# Reading a Nanobody Interface on a Bacterial Cupin

The target is a bacterial cupin domain-containing protein. Its binding site consists mainly of loops and neighboring strands.

Target sequence: MAIEIVDVTGLARDVKKRKVIMNTRKMHAWEHYLAEPGDHTDMHCHPGDQTFMVLEGECTMRFPDGGESVMKPGVVALIEGGSFYQLVNTHDGPTVLMGTRTGPNAANQHINHETRENTRAPSDREAKVLGV

The binder is a 113-residue nanobody, with three variable loops (CDR1, CDR2 and CDR3) on a supporting framework.

Starting sequence: DVQLVESGGGLVQPGGSLRLSCAASESIDSNNAMAWYRQGPGEQRELVAVIVRNGITFYADSVKGRFTISRDNAKNMVYLLMSNLRPEDTAVYYCNRDFEDPWGQGTQVTVSS

Co-folded model of the target and the binder:
């Protein structure tokens, strides 16, 4: 049985981009960085089930039906694969999230809700661009 | 434990087609992500396609437009229709549920002149 322990304190502020922390065939964990107020993802979905938790700051999760949920530190969201959502940085400053998702990071592709394009999981560089 | 049995592989010429099947020994109604992976000689196992319960599909770039994944929950079956096959598609193909163990034995696909 393998055990991985990673201290992510300050990691997001050091790298200022999406960073995969743990990656196995069954699941991966990553941290995500939304640098500026109003930075956002597209409305999209992934094949794996996932959770998000805000580590610092605050974001708002938006849904296709116009619904929203505010995520402050300590709030956890579960999103089944195939369900669409968008993250918006609604903090006056950066927001840092940590997520876990089923499947390896290589399986982390997404479909944009509006275009229905099937895209591969973003690299660390691409995740920064999509976060705006 | 659930058993996954892949079938439908074989030898095919470039440009040909194959349909792979995966029979699950238990209901797959509760399984959200059903997937196909492949492993070529000396390579790591790679994701090929995923279908989630609501019918949305995801494909590796190398197979997009050529392969189609589908699922039949009533029959506990997952399929991979492979078209316009290329030599680099040669691999053992594995069905998977929810990215979990166990794996089946796989089915060999060989694309050669």
């Amino acid at each position: 049985m393998a055990i991985e322990i990673v201290d992510v304190t300050g990691l997001a502020r050091d790298v200022k981009k999406r960073k995969v922390i743990m990656n196995t065939r069954k699941m991966h964990a990553w941290e995500h960085y939304l640098a500026e107020p109003g930075d956002h993802t597209d409305m999209h979905c992934h094949p794996g089930d996932q959770t998000f938790m805000v580590l610092e700051g605050e974001c708002t999760m938006r849904f296709p039906d116009g619904g929203e949920s505010v995520m402050k530190p300590g709030v956890v969201a579960l999103i089944e694969g195939g369900s669409f959502y968008q993250l918006v940085n609604t903090h006056d400053g950066p927001t840092v999230l940590m997520g876990t998702r089923t499947g390896p990071n290589a399986a982390n592709q997404h479909i944009n809700h509006e275009t229905r394009e099937n895209t591969r999981a973003p690299s660390d560089r691409e995740a920064k661009v999509l976060g705006v | 434990d659930v058993q996954l049995v892949e079938s439908g592989g074989g030898l095919v010429q470039p440009g040909g087609s194959l349909r792979l099947s995966c029979a699950a020994s238990e209901s797959i109604d509760s399984n959200n992500a059903m997937a196909w992976y492949r492993q070529g000689p000396g390579e790591q196992r790679e994701l090929v396609a995923v279908i989630v319960r609501n019918g949305i599909t995801f494909y590796a770039d190398s197979v997009k437009g050529r392969f189609t994944i589908s699922r039949d929950n009533a029959k506990n079956m997952v399929y991979l229709l492979m078209s316009n096959l290329r030599p680099e598609d040669t691999a053992v193909y594995y069905c998977n549920r929810d990215f979990e163990d166990p794996w089946g034995q796989g089915t060999q696909v060989t694309v050669s002149s």

All structures and binding effects here are inferred by computation, not observed. Numbering runs sequentially along each chain and follows no antibody scheme. Each design is made from and compared with the baseline, the best design so far.

## CDR2 and CDR3 against the target's loops

Problem 1: Would V52A+T57D+F99M leave binding unaffected?

Solution: No, predicted binding drops sharply, and the starting design remains the baseline. There, binder Val52 rests against target Pro47 and Gly81, the backbone of binder Thr57 hydrogen-bonds to target Asn118, and binder Phe99 covers target Thr102 and Gly103. The variant cannot be placed reliably, so lost packing is only a possible explanation.

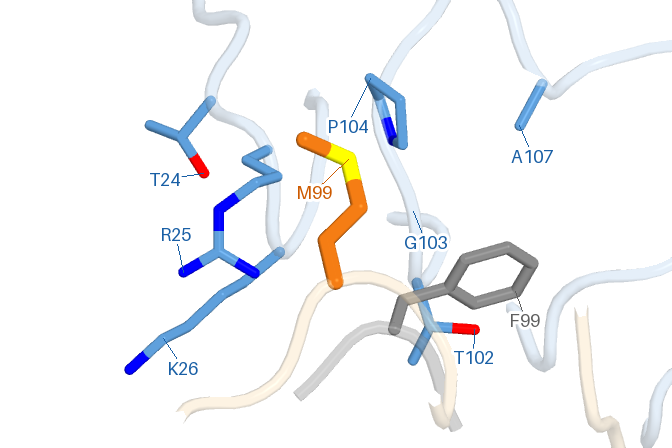
F99M overlaid on the earlier pose, with the old side chain gray, the new one orange, and target residues including Thr102 and Gly103 blue. In every panel, a dashed line is a polar contact in that particular model; the text counts only contacts that most of the models share.

Problem 2: Briefly, what does D98F+D101E do to binding?

Solution: It greatly improves predicted binding, and this design becomes the baseline. Binder Asp98 has no lasting contact, whereas its replacement lies against target Pro47, Gly48 and Thr102. Proline's ring and glycine's exposed backbone plausibly suit a flat aromatic face. Binder Glu101 keeps the salt bridge to target Arg25 but loses the one to Lys26. The binder also shifts, its Phe99 trading target Thr102 for Pro104, so neither swap earns sole credit.

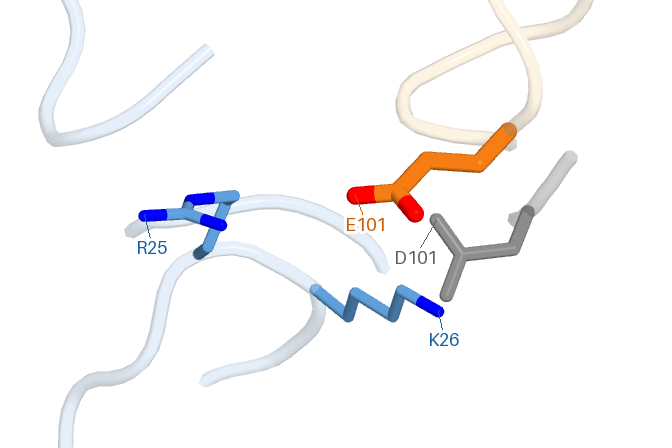
D101E beside target Arg25 and Lys26.

Problem 3: Is I56L+F99I worse at binding than the baseline?

Solution: Yes, it is predicted to be worse, so the baseline stands. Binder Leu56 retains contact with target Gly82 and Phe84 and adds Ile111. However, binder Phe99 reaches target Gly103, Pro104, Ala107, Val129 and Val132, while isoleucine meets only target Lys26 and Gly103. A compact branched chain may cover this patch less well than a ring.

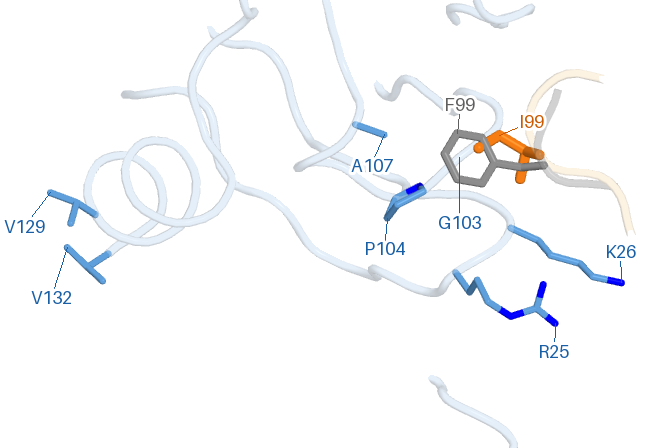
F99I among target Lys26, Gly103, Pro104 and Ala107.

Problem 4: Should V50I+R53L go into an affinity-maturation round?

Solution: No, the pair is expected to undermine binding. Binder position 50 touches target Pro47 with either side chain, so the extra carbon finds no new partner. Binder Arg53 forms a salt bridge with target Glu80, which uncharged leucine cannot replace. That loss may contribute.

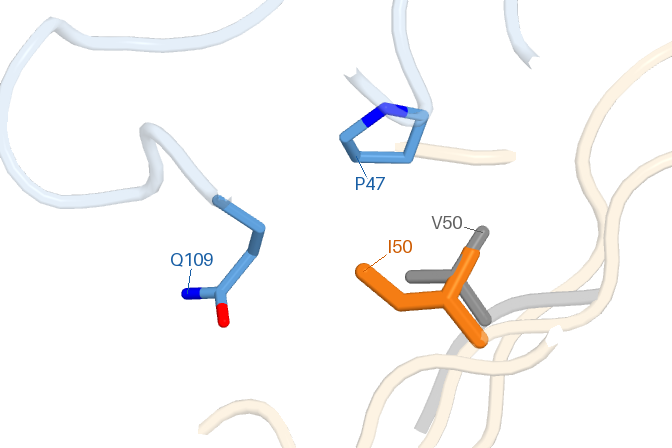
V50I near target Pro47 and Gln109.

Problem 5: Evaluate A33L+F98G+E101D: better binder, worse binder, or equivalent?

Solution: A much worse binder by prediction, so it is set aside. Binder Leu33 presses on target Pro47, which alanine only grazes, and binder Asp101 pairs with both target Arg25 and Lys26. But binder Gly98 gives up all the ring's packing, the pose moves, and binder Arg53 parts from target Glu80. The added contacts apparently cannot offset those losses.

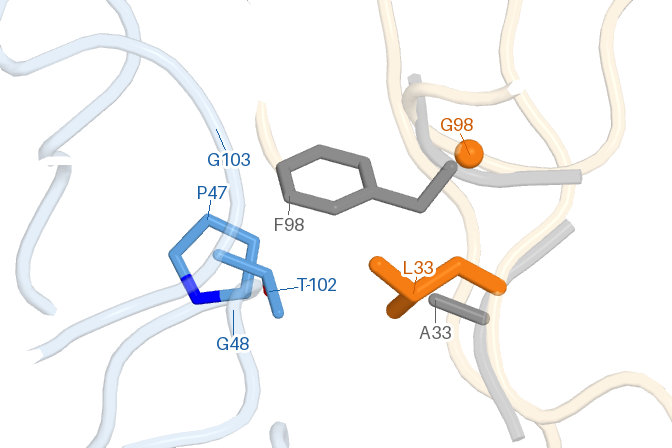
F98G+A33L with target Pro47, Gly48 and Thr102.

## The surface around target Pro47

Problem 6: Is it true that I56P+F58Y+Y59W would leave binding unchanged?

Solution: No, modelled binding falls steeply, and the baseline holds. In it, binder Ile56 meets target Gly82 and Phe84, binder Phe58 nestles among target Cys45, His46, Pro47, Gln109 and Ile111, and the backbone of binder Tyr59 bonds to target Gln109. No dependable pose emerges for the variant. Proline might distort CDR2, or the larger aromatics might crowd it.

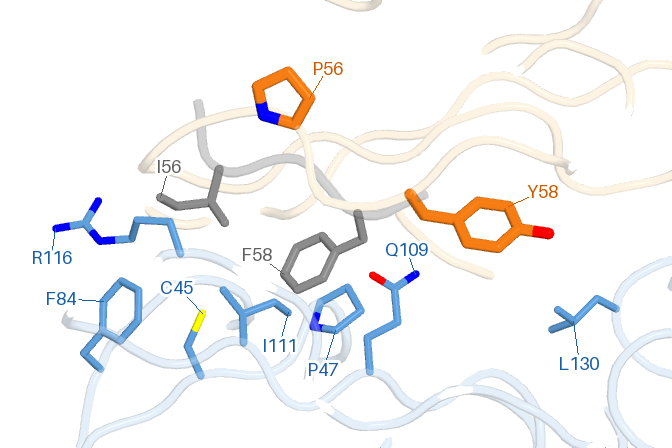
F58Y+I56P with target Cys45, Pro47, Phe84 and Ile111.

Problem 7: In short, how does I56N+Y59F affect binding?

Solution: It severely impairs computed binding and is dropped. Polar asparagine at binder position 56 may be a poor neighbor for target Phe84. Binder position 59 bonds to target Gln109 through its backbone, which phenylalanine could also do, but the variant's placement is too uncertain to check.

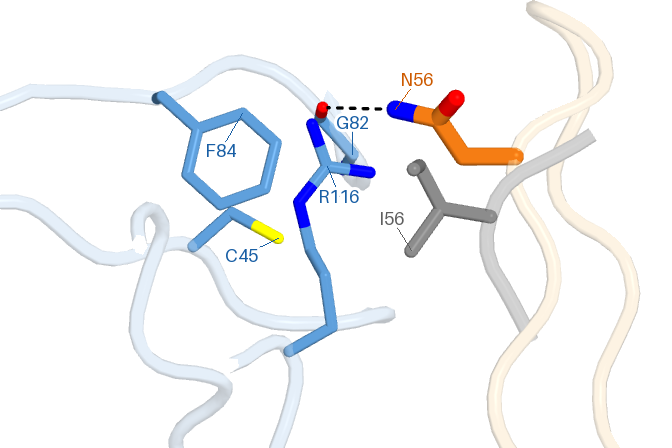
I56N near target Gly82 and Phe84.

Problem 8: Does N32R+F98N bind less well than the baseline?

Solution: Yes, far less well in the prediction, so neither swap stays. The design replaces both binder Asn32, which hydrogen-bonds to target Asp49 and the Gly81 backbone, and the ring lying over target Pro47. Either loss could matter, and the new contacts cannot be assigned.

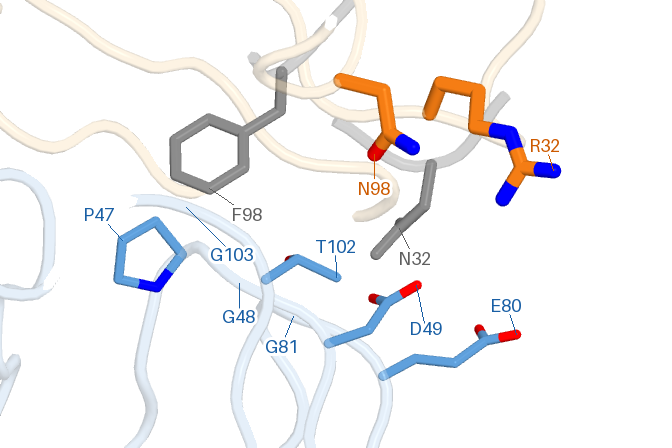
F98N+N32R beside target Pro47, Asp49 and Gly81.

Problem 9: Does A33V+T57E+F98W belong in an affinity-maturation round?

Solution: Yes, it is predicted to boost binding and becomes the baseline. Binder Trp98 preserves the packing against target Pro47, Gly48 and Thr102 and adds hydrogen bonding to that threonine, including its backbone. Unlike phenylalanine, tryptophan carries a ring NH donor. Binder Val33 still only brushes target Pro47, and binder Glu57 gains light contact with target Ile111 and Asn118.

Meanwhile, binder Val52 moves from target Gly81 to Gly82, and the links to target Asp49 and Glu80 disappear. Tryptophan is a plausible source of the gain, though it is not tested alone.

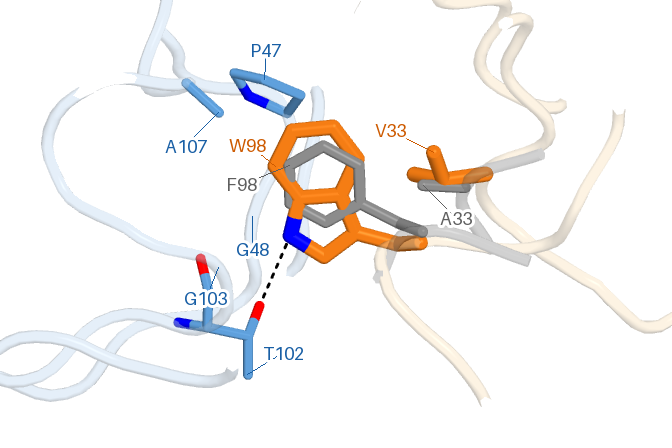
F98W+A33V with target Pro47, Gly48 and Thr102.

## CDR2 and the target's strands

Problem 10: Is E57Q+F58I+F99V better, worse, or equivalent?

Solution: Its predicted binding is much worse, leaving the baseline in place. Binder Glu57 has little contact to lose, but binder Phe58 spans target Cys45, His46, Pro47, Gln109, Ile111 and Asn118, and binder Phe99 covers target Gly103, Pro104 and Ala107. Smaller branched chains may underfill both sites, although there is no trustworthy pose to confirm it.

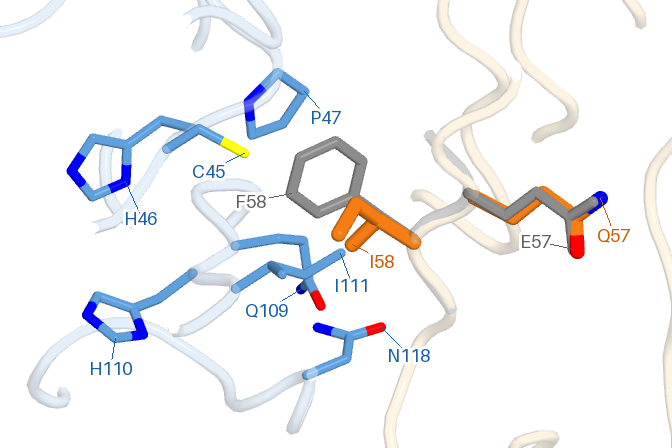
F58I+E57Q overlaid on the earlier pose, near target Pro47, Ile111 and Asn118.

Problem 11: Would binding be unaffected by N54Q+Y59F?

Solution: No, it is expected to drop, so both swaps are left behind. Binder Asn54 hydrogen-bonds to the backbone of target Gly82, while glutamine, one carbon longer, finds no stable partner. Binder Tyr59's backbone bond, now to target Asn118, fades to a light touch with phenylalanine. Removing a side-chain hydroxyl does not directly explain that change.

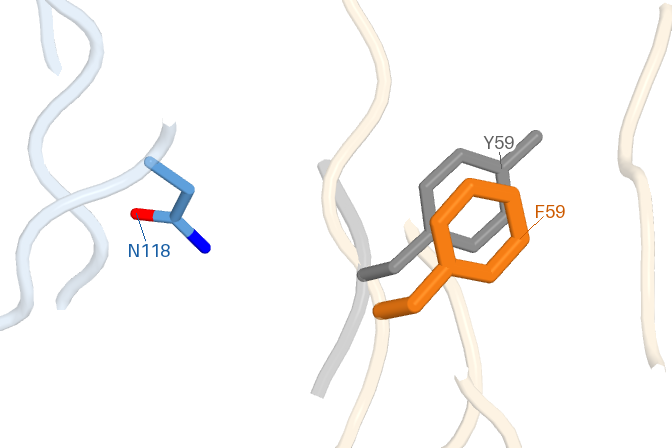
Y59F beside target Asn118.

Problem 12: Briefly, what does N32K+F58W mean for binding?

Solution: It strongly impairs modelled binding and is not kept. Binder Lys32 loses asparagine's bond to target Gly81 and only skims target Glu80, despite their opposite charges. Binder Trp58 leaves the target's Cys45 to Pro47 stretch, touching target Gln109, Ala121 and Pro122. The bond from binder Asn54 also goes. Tryptophan may be too bulky for phenylalanine's niche.

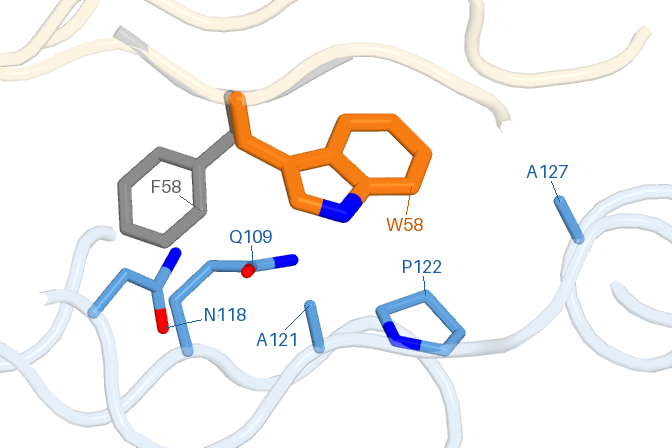
F58W with the old binder overlaid on the new pose, near target Gln109, Ala121 and Pro122.

## Across the three binder loops

Problem 13: Is V33Y+F58H+F99Y a weaker binder than the baseline?

Solution: Yes, it is computed to be far weaker, and the baseline stays. The swaps add bulk beside target Pro47 and make the binder's packing rings at 58 and 99 more polar. Crowding or the cost of burying polar atoms could be responsible, but the variant has no clear placement.

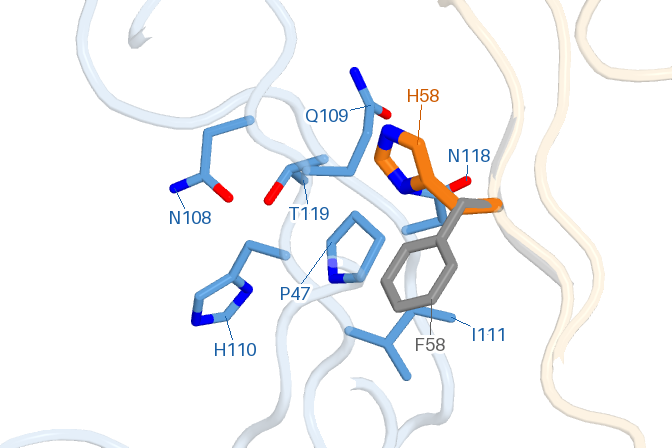
F58H overlaid on the earlier pose, among target Pro47, Gln109 and Ile111.

Problem 14: Should affinity maturation take up W98L+F99P+E101D?

Solution: No, the set is predicted to weaken binding greatly. Leucine at binder position 98 lacks tryptophan's broad face and its donor for target Thr102. Proline at 99 removes the ring over target Pro104 and constrains CDR3. Binder Glu101 only grazes target Arg25 and Lys26, so shortening it may matter less. Without a credible pose, these remain inferences.

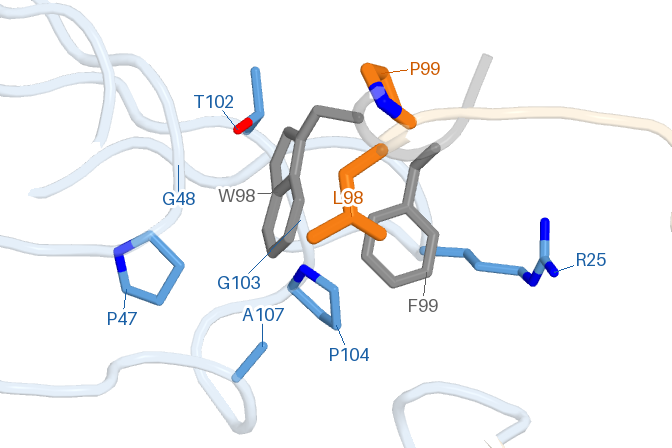
F99P+W98L near target Pro47, Thr102 and Pro104.

Problem 15: Evaluate N32D+V50Y: better, worse, or equivalent?

Solution: Far worse in predicted binding, so the baseline continues. Aspartate at binder position 32 lacks the amide donor that can bond to the backbone of target Gly81, and tyrosine is much larger than binder Val50, which sits against target Pro47. The new arrangement is too uncertain to separate these effects.

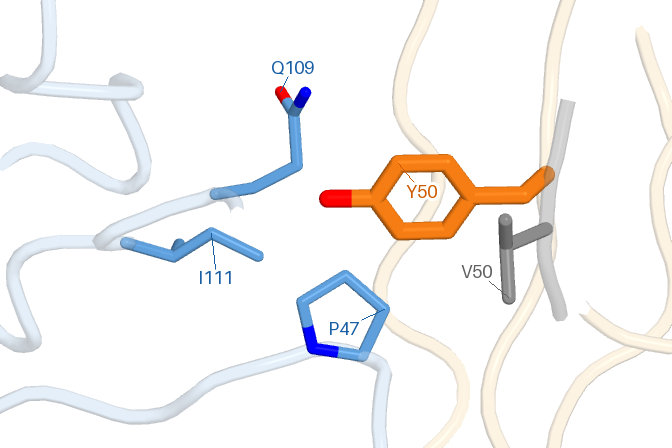
V50Y with target Pro47, Gln109 and Ile111.

Problem 16: Is it true that N32T+Y59G+F99V would leave binding as it is?

Solution: No, computed binding falls heavily, and the design is discarded. Binder positions 32 and 59 lose their hydrogen bonds to target Gly81 and Asn118. Binder Val99 touches target Leu130 in place of the patch around Pro104. The pose shifts and binder Phe58 loses target His46 and Pro47, suggesting disruption beyond the swapped positions.

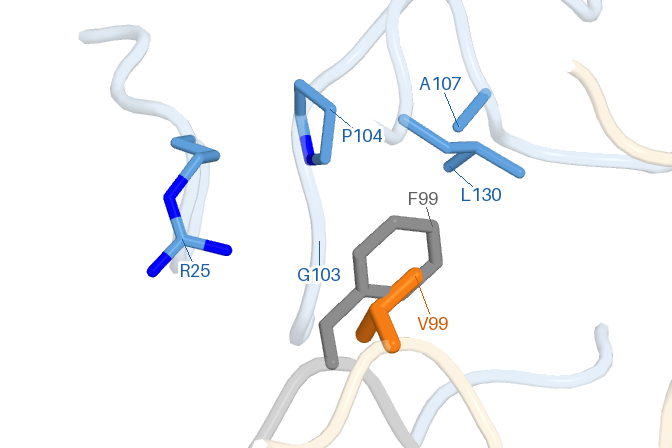
F99V near target Gly103, Pro104, Ala107 and Leu130.

Problem 17: In brief, how does V33L+V50Y+E57I change binding?

Solution: It impairs predicted binding and is not carried forward. Binder Leu33 settles against target Pro47, binder Tyr50 keeps valine's contact there and adds a hydrogen bond to target Gln109, and binder Ile57 loses glutamate's faint contacts. Yet the binder moves, and its Phe58 loses target His46 and Pro47. The added bulk may displace packing more useful than what it supplies.

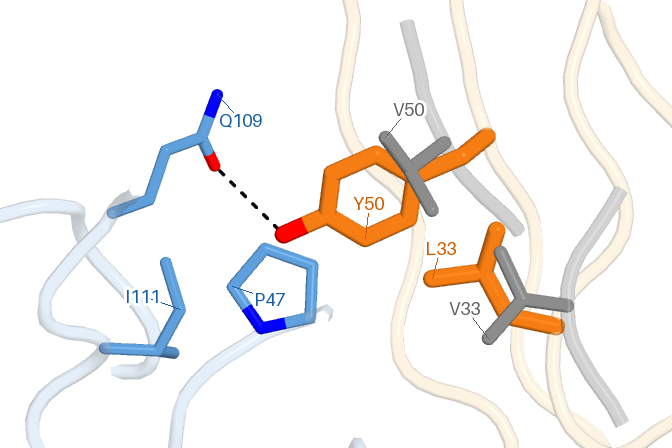
V50Y+V33L beside target Pro47, Gln109 and Ile111.

## The whole interface

The best design overall is the one from Problem 9, which differs from the start by A33V+T57E+D98W+D101E. Its predicted binding is far better than the start's, and its interface is modelled with moderate confidence.

Final sequence: DVQLVESGGGLVQPGGSLRLSCAASESIDSNNVMAWYRQGPGEQRELVAVIVRNGIEFYADSVKGRFTISRDNAKNMVYLLMSNLRPEDTAVYYCNRWFEEPWGQGTQVTVSS

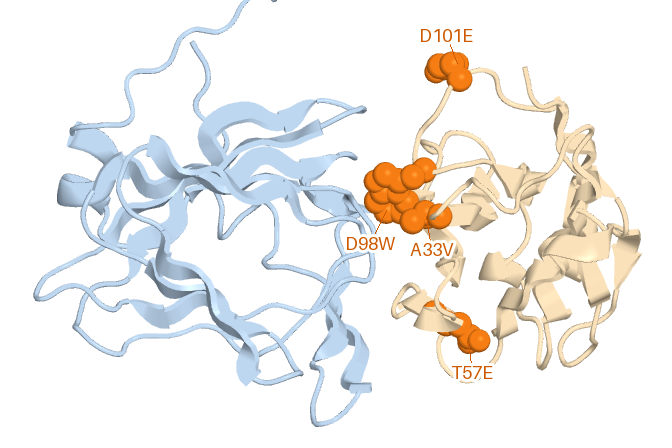
The final complex, with the target pale blue, the binder pale orange, and side chains that differ from the start as orange spheres.

Because every design combines swaps, preferences at single positions are inferences. The predictions favor three aromatic anchors on the binder: Trp98 for packing at target Pro47 and Gly48 and bonding to Thr102, Phe58 between the target's Pro47 loop and its strands, and Phe99 over target Gly103, Pro104 and Ala107.

Around these, they favor modest hydrophobic side chains at binder Val50, Val52 and Ile56, a small residue at 33, and short amides at Asn32 and Asn54 facing the backbone of target Gly81 and Gly82. Binder Tyr59 and Lys64 hold target Asn118. Salt bridges appear less essential, since none persists in the final interface.

The predictions disfavor designs that shrink the anchoring rings, make binder position 58 bulkier or more polar, replace those short amides, or crowd target Pro47 from binder positions 33 and 50.